# Mutating an antibody Fv against an HxlR family regulator

The starting design was an antibody Fv, modelled against an HxlR family transcriptional regulator from Actinomycetes, or possibly one domain of it.

Target: MVTKQFEGLPEDADLRRADSLAREIFSDIANKWALLIIEALSERTLRFNELRTEVQGISHKMLTQNLRMLERNGLVEREVYPTVPPRVEYTLTEPGQGLRATVDAMCDWTQRYLRDIEAARRR

Starting design: VH: QVQLKESGPGILQPSQTLSLTCSFSGFSSKLSSTIVSWIRQPSGKGLEWLAHILYLNLKSYNPSLKSRLKISKDTSNNQVFLKITSVDTADTATYYCVQTQRQYWGQGTSVTVSS VL: DIVLTQSPGSLAVSLGQRATISCRASESVDSILGSRFHWYQQKPGQPPKLLIYRARFRDSGIPDRFSGSGSRTDFTLTINPVEADDVATYYCQQSLGFIFTFGAGTKLEIK

Predicted starting complex, target first:
Amino acid sequence: MVTKQFEGLPEDADLRRADSLAREIFSDIANKWALLIIEALSERTLRFNELRTEVQGISHKMLTQNLRMLERNGLVEREVYPTVPPRVEYTLTEPGQGLRATVDAMCDWTQRYLRDIEAARRR
Amino acid sequence: QVQLKESGPGILQPSQTLSLTCSFSGFSSKLSSTIVSWIRQPSGKGLEWLAHILYLNLKSYNPSLKSRLKISKDTSNNQVFLKITSVDTADTATYYCVQTQRQYWGQGTSVTVSS
Amino acid sequence: DIVLTQSPGSLAVSLGQRATISCRASESVDSILGSRFHWYQQKPGQPPKLLIYRARFRDSGIPDRFSGSGSRTDFTLTINPVEADDVATYYCQQSLGFIFTFGAGTKLEIK
């Protein structure tokens, strides 16, 4: 509430840290591959080759790099099962599901204003 | 492997609250990544989704039933709960809990609301 | 709410022939990576089983004779060739916005 602005409480420091972190994460995921991987994992746990199939055009190298980045940011969880051969699965974490919802809202925004945006770009 | 089991009262009277429990176990049950969903099916009829819960309290409800539904969890016992208030005969169905990312379904629990 | 309308309500198909089941959504179910649209099979006395996710991808262990197609509002499940094990009810399902809705189902029988 408004009174927190007067006192410089730890809650204000937390908000500043959250804002800084948001910029870092958005910088990391501001590429087409990261967003498509998040979407692919939104409802399904998938193996590496399944992800490559669903995210058409992604190279092995690009998928590996993006999965490492997403895992590092706590957005994707990697799980290894001790089978022969080992089974590796990727799942979107709950923070990752929250970010996916934000991406969905961005897509909704684009669809809602498509005509206005296209008109402006044509000028 | 993840195993899910539903439990419930079997038979209720109209106006009572239906309480359902989904118990899950398995070596791959990672709480931060698990979506549990409740889906019901009246005998001989189609499927109706009721609610989701993610481990950290993100929840969704079927909009047409939202005022009657409460989903919750007990992470220490690996259980998810669904309550449906003010039941009537239209709530008679088989109730399933589902781990949606891996498509693990419970076997279902039958609930009858007798008139 | 996004309403899914399945057709037909039932169909009978000879062994070895093609079965085609349609599902129409009241509004687009597409996202940035295709459609949030899925097909399930349910045999009597069993829970539903996922067949096709995101309109066209077979779930693990689903035979090639099951295929899905479509986008936006119009989707099709094709079973070719139909085998005796395919006698079941088939449901379409959409998941846009974390809100699931199902079609009313299509019963497949062998004639």
């Amino acid at each position: 509430m408004v009174t927190k602005q007067f006192e410089g409480l730890p809650e204000d420091a937390d908000l500043r840290r959250a804002d800084s972190l948001a910029r870092e994460i958005f910088s990391d995921i501001a590429n087409k591959w990261a967003l498509l991987i998040i979407e692919a994992l939104s409802e399904r746990t998938l193996r590496f080759n399944e992800l490559r199939t669903e995210v058409q055009g992604i190279s092995h190298k690009m998928l590996t790099q993006n999965l490492r980045m997403l895992e590092r940011n706590g957005l994707v969880e990697r799980e290894v099962y001790p089978t022969v051969p080992p089974r590796v699965e990727y799942t979107l974490t709950e923070p990752g599901q929250g970010l996916r919802a934000t991406v969905d809202a961005m897509c909704d925004w684009t669809q809602r204003y498509l005509r206005d945006i296209e008109a402006a770009r044509r000028r | 492997q993840v195993q899910l089991k539903e439990s419930g009262p079997g038979i209720l009277q109209p106006s009572q609250t239906l309480s359902l429990t989904c118990s899950f176990s398995g070596f791959s049950s990672k709480l931060s990544s698990t979506i549990v969903s409740w889906i019901r099916q009246p005998s001989g009829k189609g499927l109706e989704w009721l609610a989701h819960i993610l481990y950290l309290n993100l929840k969704s409800y079927n909009p047409s039933l939202k005022s009657r539904l409460k989903i919750s969890k007990d992470t220490s016992n690996n259980q998810v709960f669904l309550k449906i208030t003010s039941v009537d005969t239209a709530d008679t169905a088989t109730y399933y809990c589902v781990q949606t990312q891996r498509q693990y379904w419970g076997q279902g629990t039958s609930v009858t609301v007798s008139s | 709410d996004i309403v899914l309308t399945q057709s037909p309500g039932s169909l009978a198909v000879s062994l070895g022939q093609r079965a085609t089941i349609s599902c129409r959504a009241s509004e687009s179910v597409d996202s940035i990576l295709g459609s949030r649209f899925h097909w399930y099979q349910q045999k009597p006395g069993q829970p539903p089983k996922l067949l096709i996710y995101r309109a066209r991808f077979r779930d693990s262990g689903i035979p090639d004779r099951f295929s899905g197609s479509g986008s936006r509002t119009d989707f099709t499940l094709t079973i070719n060739p139909v085998e005796a094990d395919d006698v079941a009810t088939y449901y379409c399902q959409q998941s846009l916005g974390f809100i699931f809705t199902f079609g009313a189902g299509t019963k497949l029988e062998i004639k």

All structures were computed, as was every judgement that a change raised, lowered or preserved binding; nothing was measured. Binder residues carry H: or L: for the heavy or light chain and are numbered sequentially along each, not by an antibody scheme. Target residues have no prefix.

The Fv sat on a largely acidic surface. CDR-H1 reached the strand residues E77, E79 and Y81, while CDR-H2 lay against E94 and Q97. CDR-H3 bound the loop at R44 and T45, with H:R102 forming salt bridges to E79 and E89. CDR-L1 covered the helical surface around L35, E39 and C107, CDR-L2 met E54 and R44, and CDR-L3 touched E43 and R100.

## Step 1: H:L54N

H:L54, in CDR-H2, rested against E94 and Q97. With H:L54N engineered in, the target was predicted to find the Fv a far looser partner. No reliable bound arrangement emerged, so there were no new contacts to read. Leucine may have covered the methylene groups of those side chains in a way that polar asparagine could not. The starting sequence remained the working design.

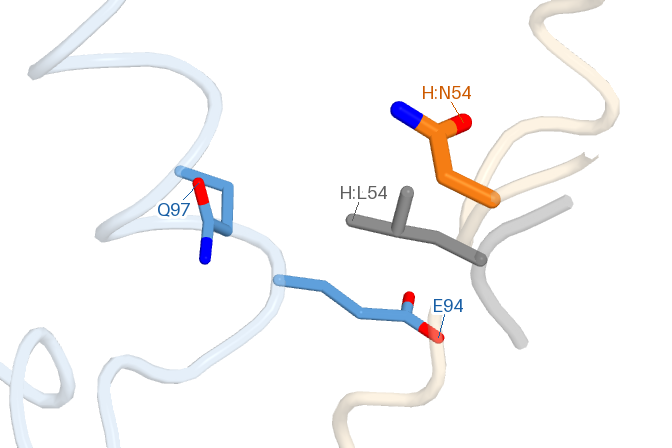
H:L54N beside E94 and Q97, with the old side chain gray, the new one orange and target residues blue. Dashes in these pictures mark polar contacts in a single prediction; some don't hold up in repeat predictions, and the text doesn't count them.

## Step 2: L:I32L

L:I32, in CDR-L1, lay against L35, L36, E39 and C107. Once L:I32L was made, the predicted interaction was preserved. Leucine touched the same residues, suggesting that this largely nonpolar patch accepted either isomer. The mutation was not kept.

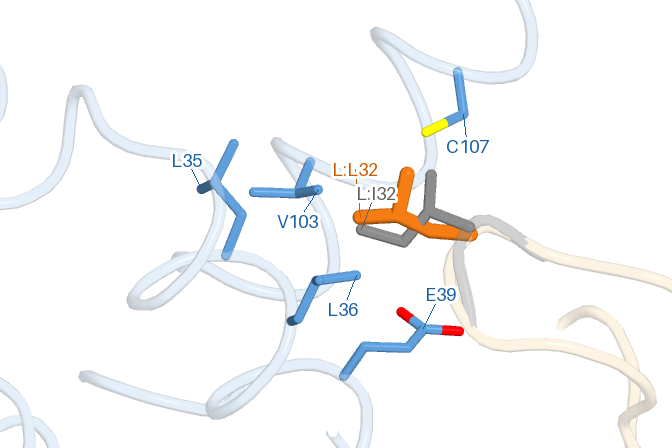
L:I32L among L35, L36, E39, V103 and C107.

## Step 3: H:S32Y + H:Y55F + L:D30E

H:S32 grazed E77, H:Y55 hydrogen-bonded to E94 through its backbone, and L:D30 just reached Q111. Under this variant, the computed interaction was essentially unaffected. H:Y32 settled against T93 and P95, H:F55 retained the backbone bond, and L:E30 made no lasting contact. The hydroxyl of H:Y55 therefore seemed dispensable. The working design stood.

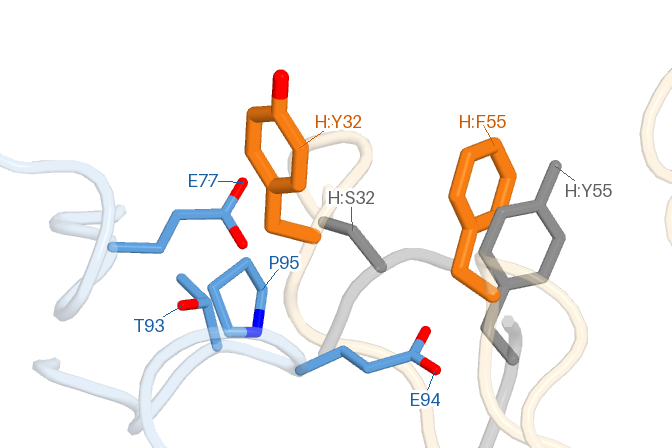
H:S32Y and H:Y55F near E77, T93, E94 and P95.

## Step 4: H:S33I + L:R54V + L:D59W + L:F98Y

H:S33 hydrogen-bonded to E77, L:R54 and L:D59 formed salt bridges with E54 and R44 respectively, and L:F98 leaned on R100. With these mutations, the Fv was predicted to be a much looser partner, and the complex could not be modelled reliably. Replacing a hydroxyl and complementary charges with nonpolar groups was a plausible cause, though no single mutation could be blamed. All were dropped.

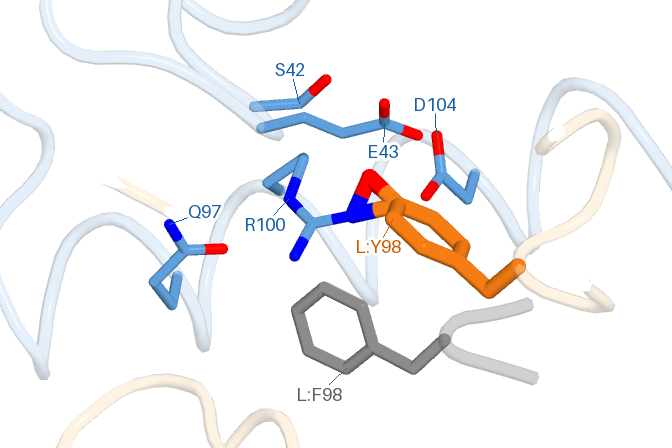
L:F98Y with S42, E43, Q97, R100 and D104.

## Step 5: H:S33N + L:S31R + L:G34M

H:S33 hydrogen-bonded to E77 and L:S31 to E39, while L:G34 had no regular partner. Once these mutations were made, the predicted interaction was strengthened. H:N33 kept the E77 bond and also touched T93. L:R31 lay along D104 and formed a salt bridge with D108. L:M34 covered L36 and E39, which neighbouring L:L33 released.

A positive charge beside acidic residues and a flexible nonpolar side chain on the helix could both have helped, but their shares were not separable. This variant became the working design.

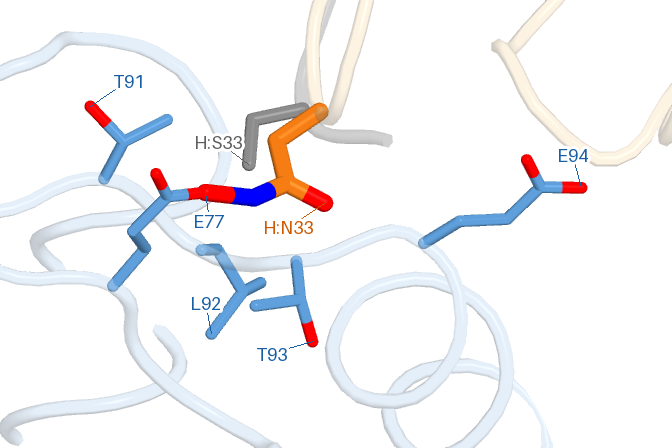
H:S33N beside E77, T91, L92, T93 and E94.

## Step 6: H:Y55N

H:Y55, in CDR-H2, engaged E94 only through its backbone. Under H:Y55N, interaction with the target was predicted to be favoured. Asparagine hydrogen-bonded to E94 and fitted against it, while H:L58 exchanged its backbone bond to E94 for contact with Q97. A compact amide probably suited the carboxylate better than the aromatic ring of tyrosine or phenylalanine. The mutation was carried forward.

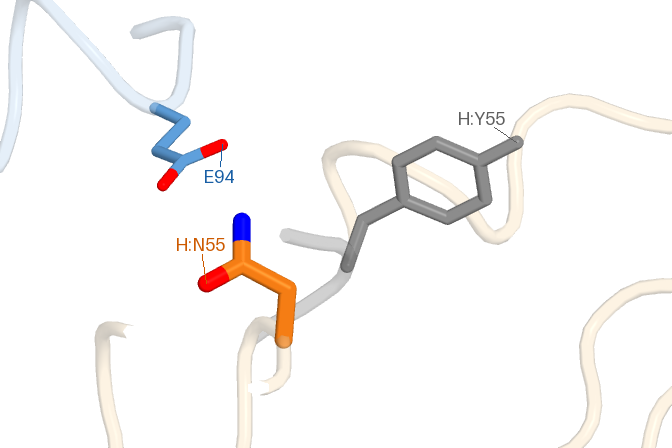
H:Y55N at E94, with the old binder overlaid on the new pose.

## Step 7: H:F27L + H:K30G + L:I32W + L:R56S

H:F27 had no regular partner, H:K30 now only brushed E77, L:I32 touched L36 and E39, and L:R56 grazed Q56. With this set engineered in, the target was expected to find the Fv an essentially unchanged partner. L:W32 lay against E39, V103 and C107, and the other new residues stayed clear. The patch apparently had room for a large ring, although L:R36 lost its salt bridge to D104. Nothing was kept.

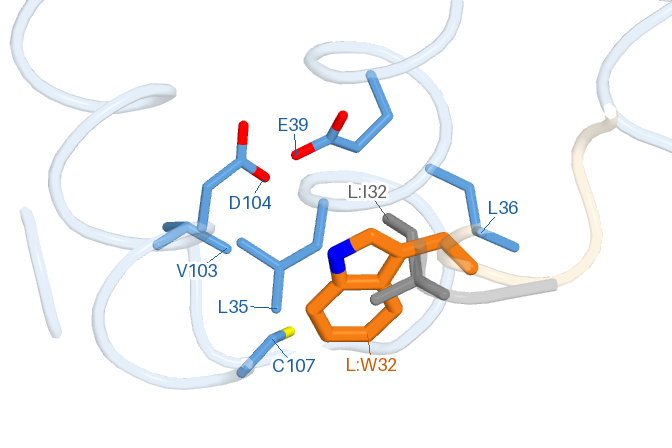
L:I32W among L35, L36, E39, V103, D104 and C107.

## Step 8: H:T100S + H:R102K + L:R31F + L:H38Y

H:T100 skimmed E43 and R44, and H:R102 engaged T45, Y81 and E89. In the working design, L:R31 rested on C107 and L:H38 hydrogen-bonded to E43. After these mutations, the modelled interaction was preserved.

H:S100 remained marginal, H:K102 kept the arginine's partners and also paired with E79, and L:Y38 retained the E43 bond. L:F31 spread over D104, C107, D108 and Q111. The conservative swaps seemed to maintain the existing chemistry, and the ring's coverage may have made up for the lost charge. The working design was unchanged.

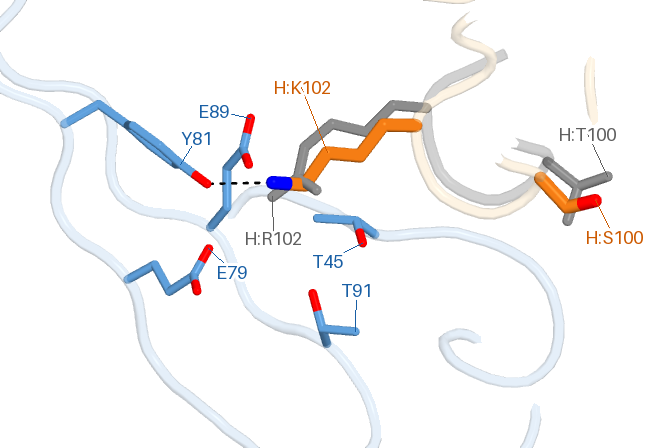
H:R102K and H:T100S with T45, E79, Y81, E89 and T91.

## Step 9: H:L54N

H:L54 still lay against E94 and Q97, now next to H:N55. In this background, H:L54N was predicted to disfavour the interaction strongly. Asparagine touched E94 and hydrogen-bonded to it, but neither it nor H:L58 reached Q97. Together with step 1, this suggested that nonpolar coverage mattered more here than a hydrogen bond. Leucine stayed.

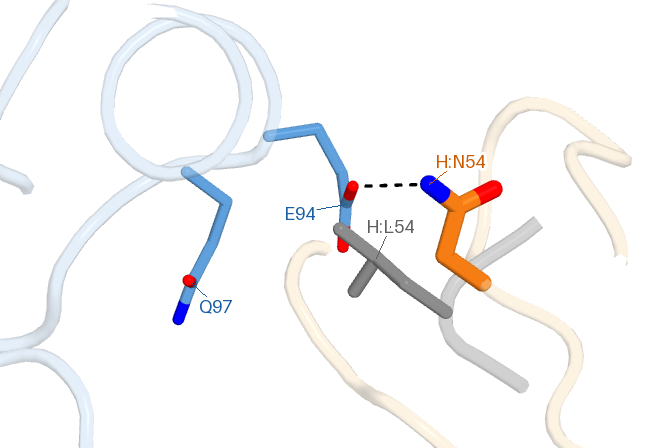
H:L54N beside E94 and Q97.

## Step 10: L:F100S

L:F100, in CDR-L3, had no persistent target contact. With L:F100S, the Fv was predicted to be neither a tighter nor a looser partner. Serine also stayed off the target, which probably explained the tolerance. L:R54 lost its contacts with E39 at no evident cost. The mutation was not adopted.

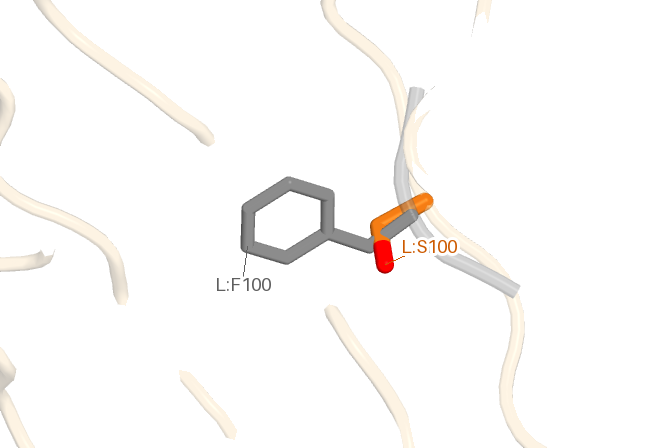
L:F100S, with no target residue close enough to draw.

## Step 11: H:F27I

H:F27, in CDR-H1, did not engage the target. Once H:F27I was made, the computed interaction held at about the same level. Isoleucine found no partner either, so the position appeared to lie outside the interface. Phenylalanine was retained.

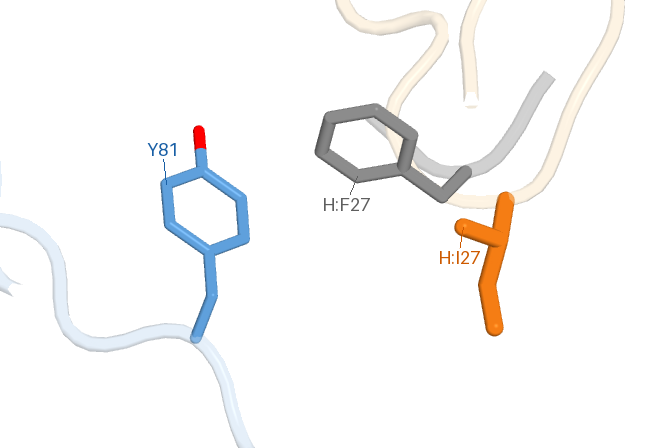
H:F27I with Y81 nearby.

## Step 12: H:K30P + L:I99T + L:F100S

H:K30 brushed E77, while L:I99 and L:F100 had no regular partners. Under this variant, the interaction was expected to be unaffected. None of the new residues held a contact, though H:S29 gained a hydrogen bond to E79. The lysine's marginal contact seemed expendable. The working design stood.

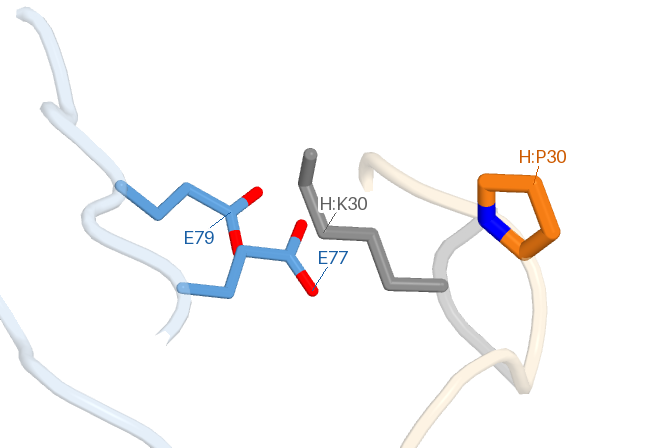
H:K30P near E77 and E79.

## Step 13: H:S29Q + L:I32L + L:S35A + L:F57Y

H:S29 and L:S35 had no lasting contacts, L:I32 touched L36 and E39, and L:F57 lay on T53 and E54. With these mutations engineered in, the target was predicted to find the Fv a tighter partner. H:Q29 just reached E79, L:L32 lay against L35 and C107, and L:A35 stayed clear. L:Y57 kept the ring contacts and added a hydrogen bond to Q56.

That bond or the rearranged CDR-L1 may have contributed, but no mutation could be credited individually, and L:I32L alone had been neutral in the starting background. The set became the working design.

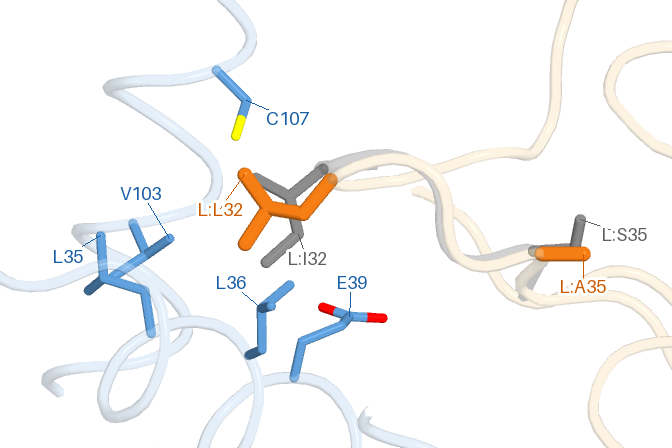
L:I32L and L:S35A with L35, L36, E39, V103 and C107.

## Step 14: L:I99T

L:I99, in CDR-L3, made no regular contact with the target. After L:I99T, the predicted interaction was preserved. Threonine was equally uninvolved, its hydroxyl apparently having no target group within reach. It was not carried forward.

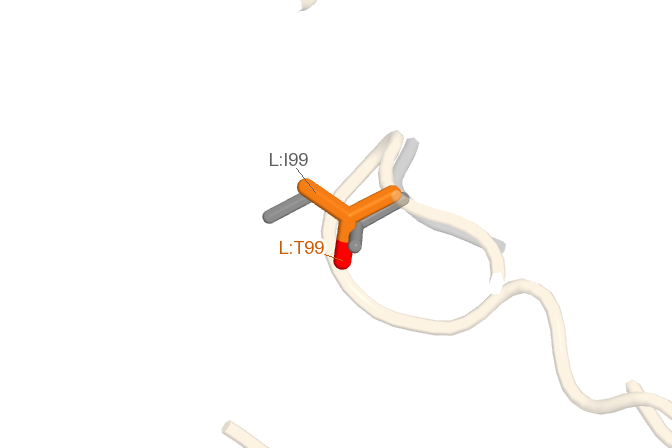
L:I99T, with no target residue in drawing range.

## Step 15: L:D30I

L:D30, in CDR-L1, had no stable partner. Under L:D30I, the modelled interaction was essentially unaffected. Isoleucine made no contact, although neighbouring residues shifted theirs. L:Y57 also lost its bond to Q56, which cast doubt on that bond as the sole explanation for step 13. Aspartate stayed.

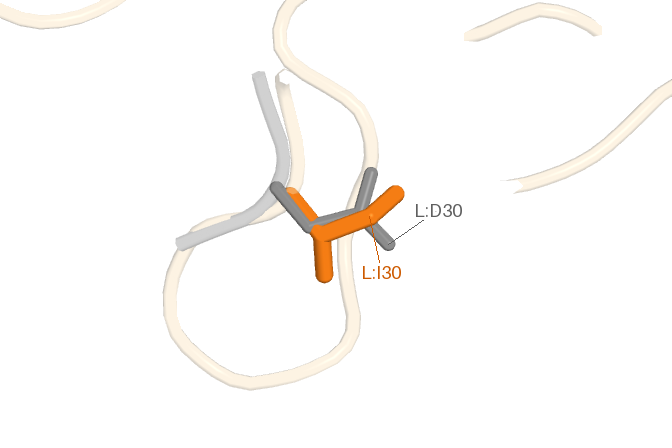
L:D30I, with no target residue near enough to show.

## Step 16: H:S32G + H:L54V + L:R54G + L:F98P

H:S32 was off the target, H:L54 lay against E94 and Q97, and L:F98 leaned on R100. L:R54 formed salt bridges with E39 and E54 and hydrogen bonds to S42 and the E39 backbone. With this set, the Fv was predicted to be a looser partner.

H:G32 only grazed E94, H:V54 kept Q97 alone, and L:G54 and L:P98 lost touch with the target. New backbone bonds from CDR-L1 to E39 apparently did not compensate. Losing the arginine's network was a plausible cause, but so was the reduced nonpolar coverage. The set was discarded.

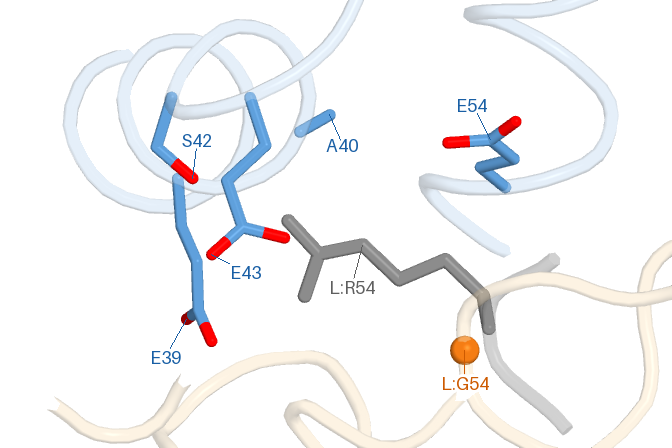
L:R54G with E39, A40, S42, E43 and E54.

## Step 17: H:K30P

H:K30 no longer held any target contact. Once H:K30P was made, the interaction was predicted to be preserved. Proline also stayed clear, while H:N57 gained a hydrogen bond to E94. As in step 12, the loop seemed to tolerate the rigid residue. The mutation was not kept.

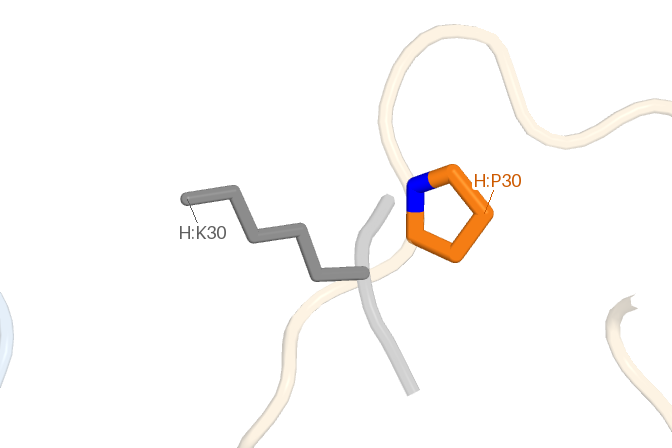
H:K30P, with the old binder overlaid on the new pose and no target residue close enough to draw.

## The resulting design

The best design was the one from step 13, carrying H:S29Q + H:S33N + H:Y55N + L:S31R + L:I32L + L:G34M + L:S35A + L:F57Y. It was predicted to bind far better than the start, and its interface was modelled with confidence.

Final design: VH: QVQLKESGPGILQPSQTLSLTCSFSGFSQKLSNTIVSWIRQPSGKGLEWLAHILNLNLKSYNPSLKSRLKISKDTSNNQVFLKITSVDTADTATYYCVQTQRQYWGQGTSVTVSS VL: DIVLTQSPGSLAVSLGQRATISCRASESVDRLLMARFHWYQQKPGQPPKLLIYRARYRDSGIPDRFSGSGSRTDFTLTINPVEADDVATYYCQQSLGFIFTFGAGTKLEIK

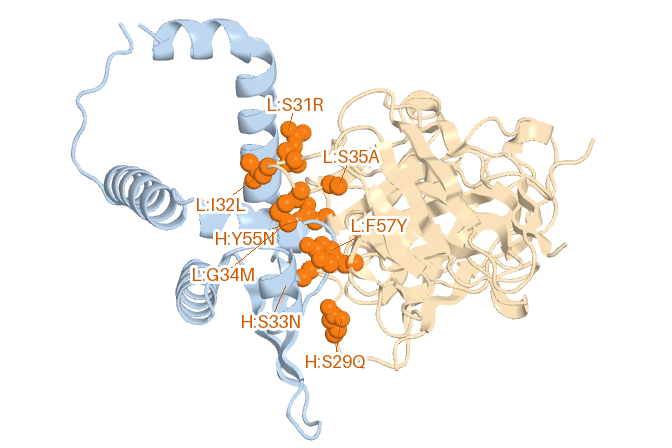
The whole final complex, with the target pale blue, the binder pale orange and side chains that differ from the start as orange spheres.

## What this target wants from a binder

The clearest preferences lay around E94 and Q97, where the predictions favoured leucine at H:54 and asparagine at H:55. The same amide that improved predicted binding at H:55 sharply weakened it one position earlier.

Elsewhere the evidence came largely from grouped mutations and retained contacts. The favoured designs met acidic residues with positive charges or hydrogen-bond donors: H:N33 at E77, arginine or lysine at H:102 near E79 and E89, L:R54 at E39 and E54, and histidine or tyrosine at L:38 near E43. L:D59 complemented R44, and H:Q101 held the R44–T45 loop through its backbone.

Along the helices, the models favoured a long or bulky residue at L:31, nonpolar side chains at L:32 and L:34, and aromatic rings at L:57 and L:98. Changes at H:27, H:30, L:30, L:99 and L:100 offered little. The predictions argued against replacing H:L54 with asparagine, and against combinations that stripped L:R54 and other contacting side chains of their partners.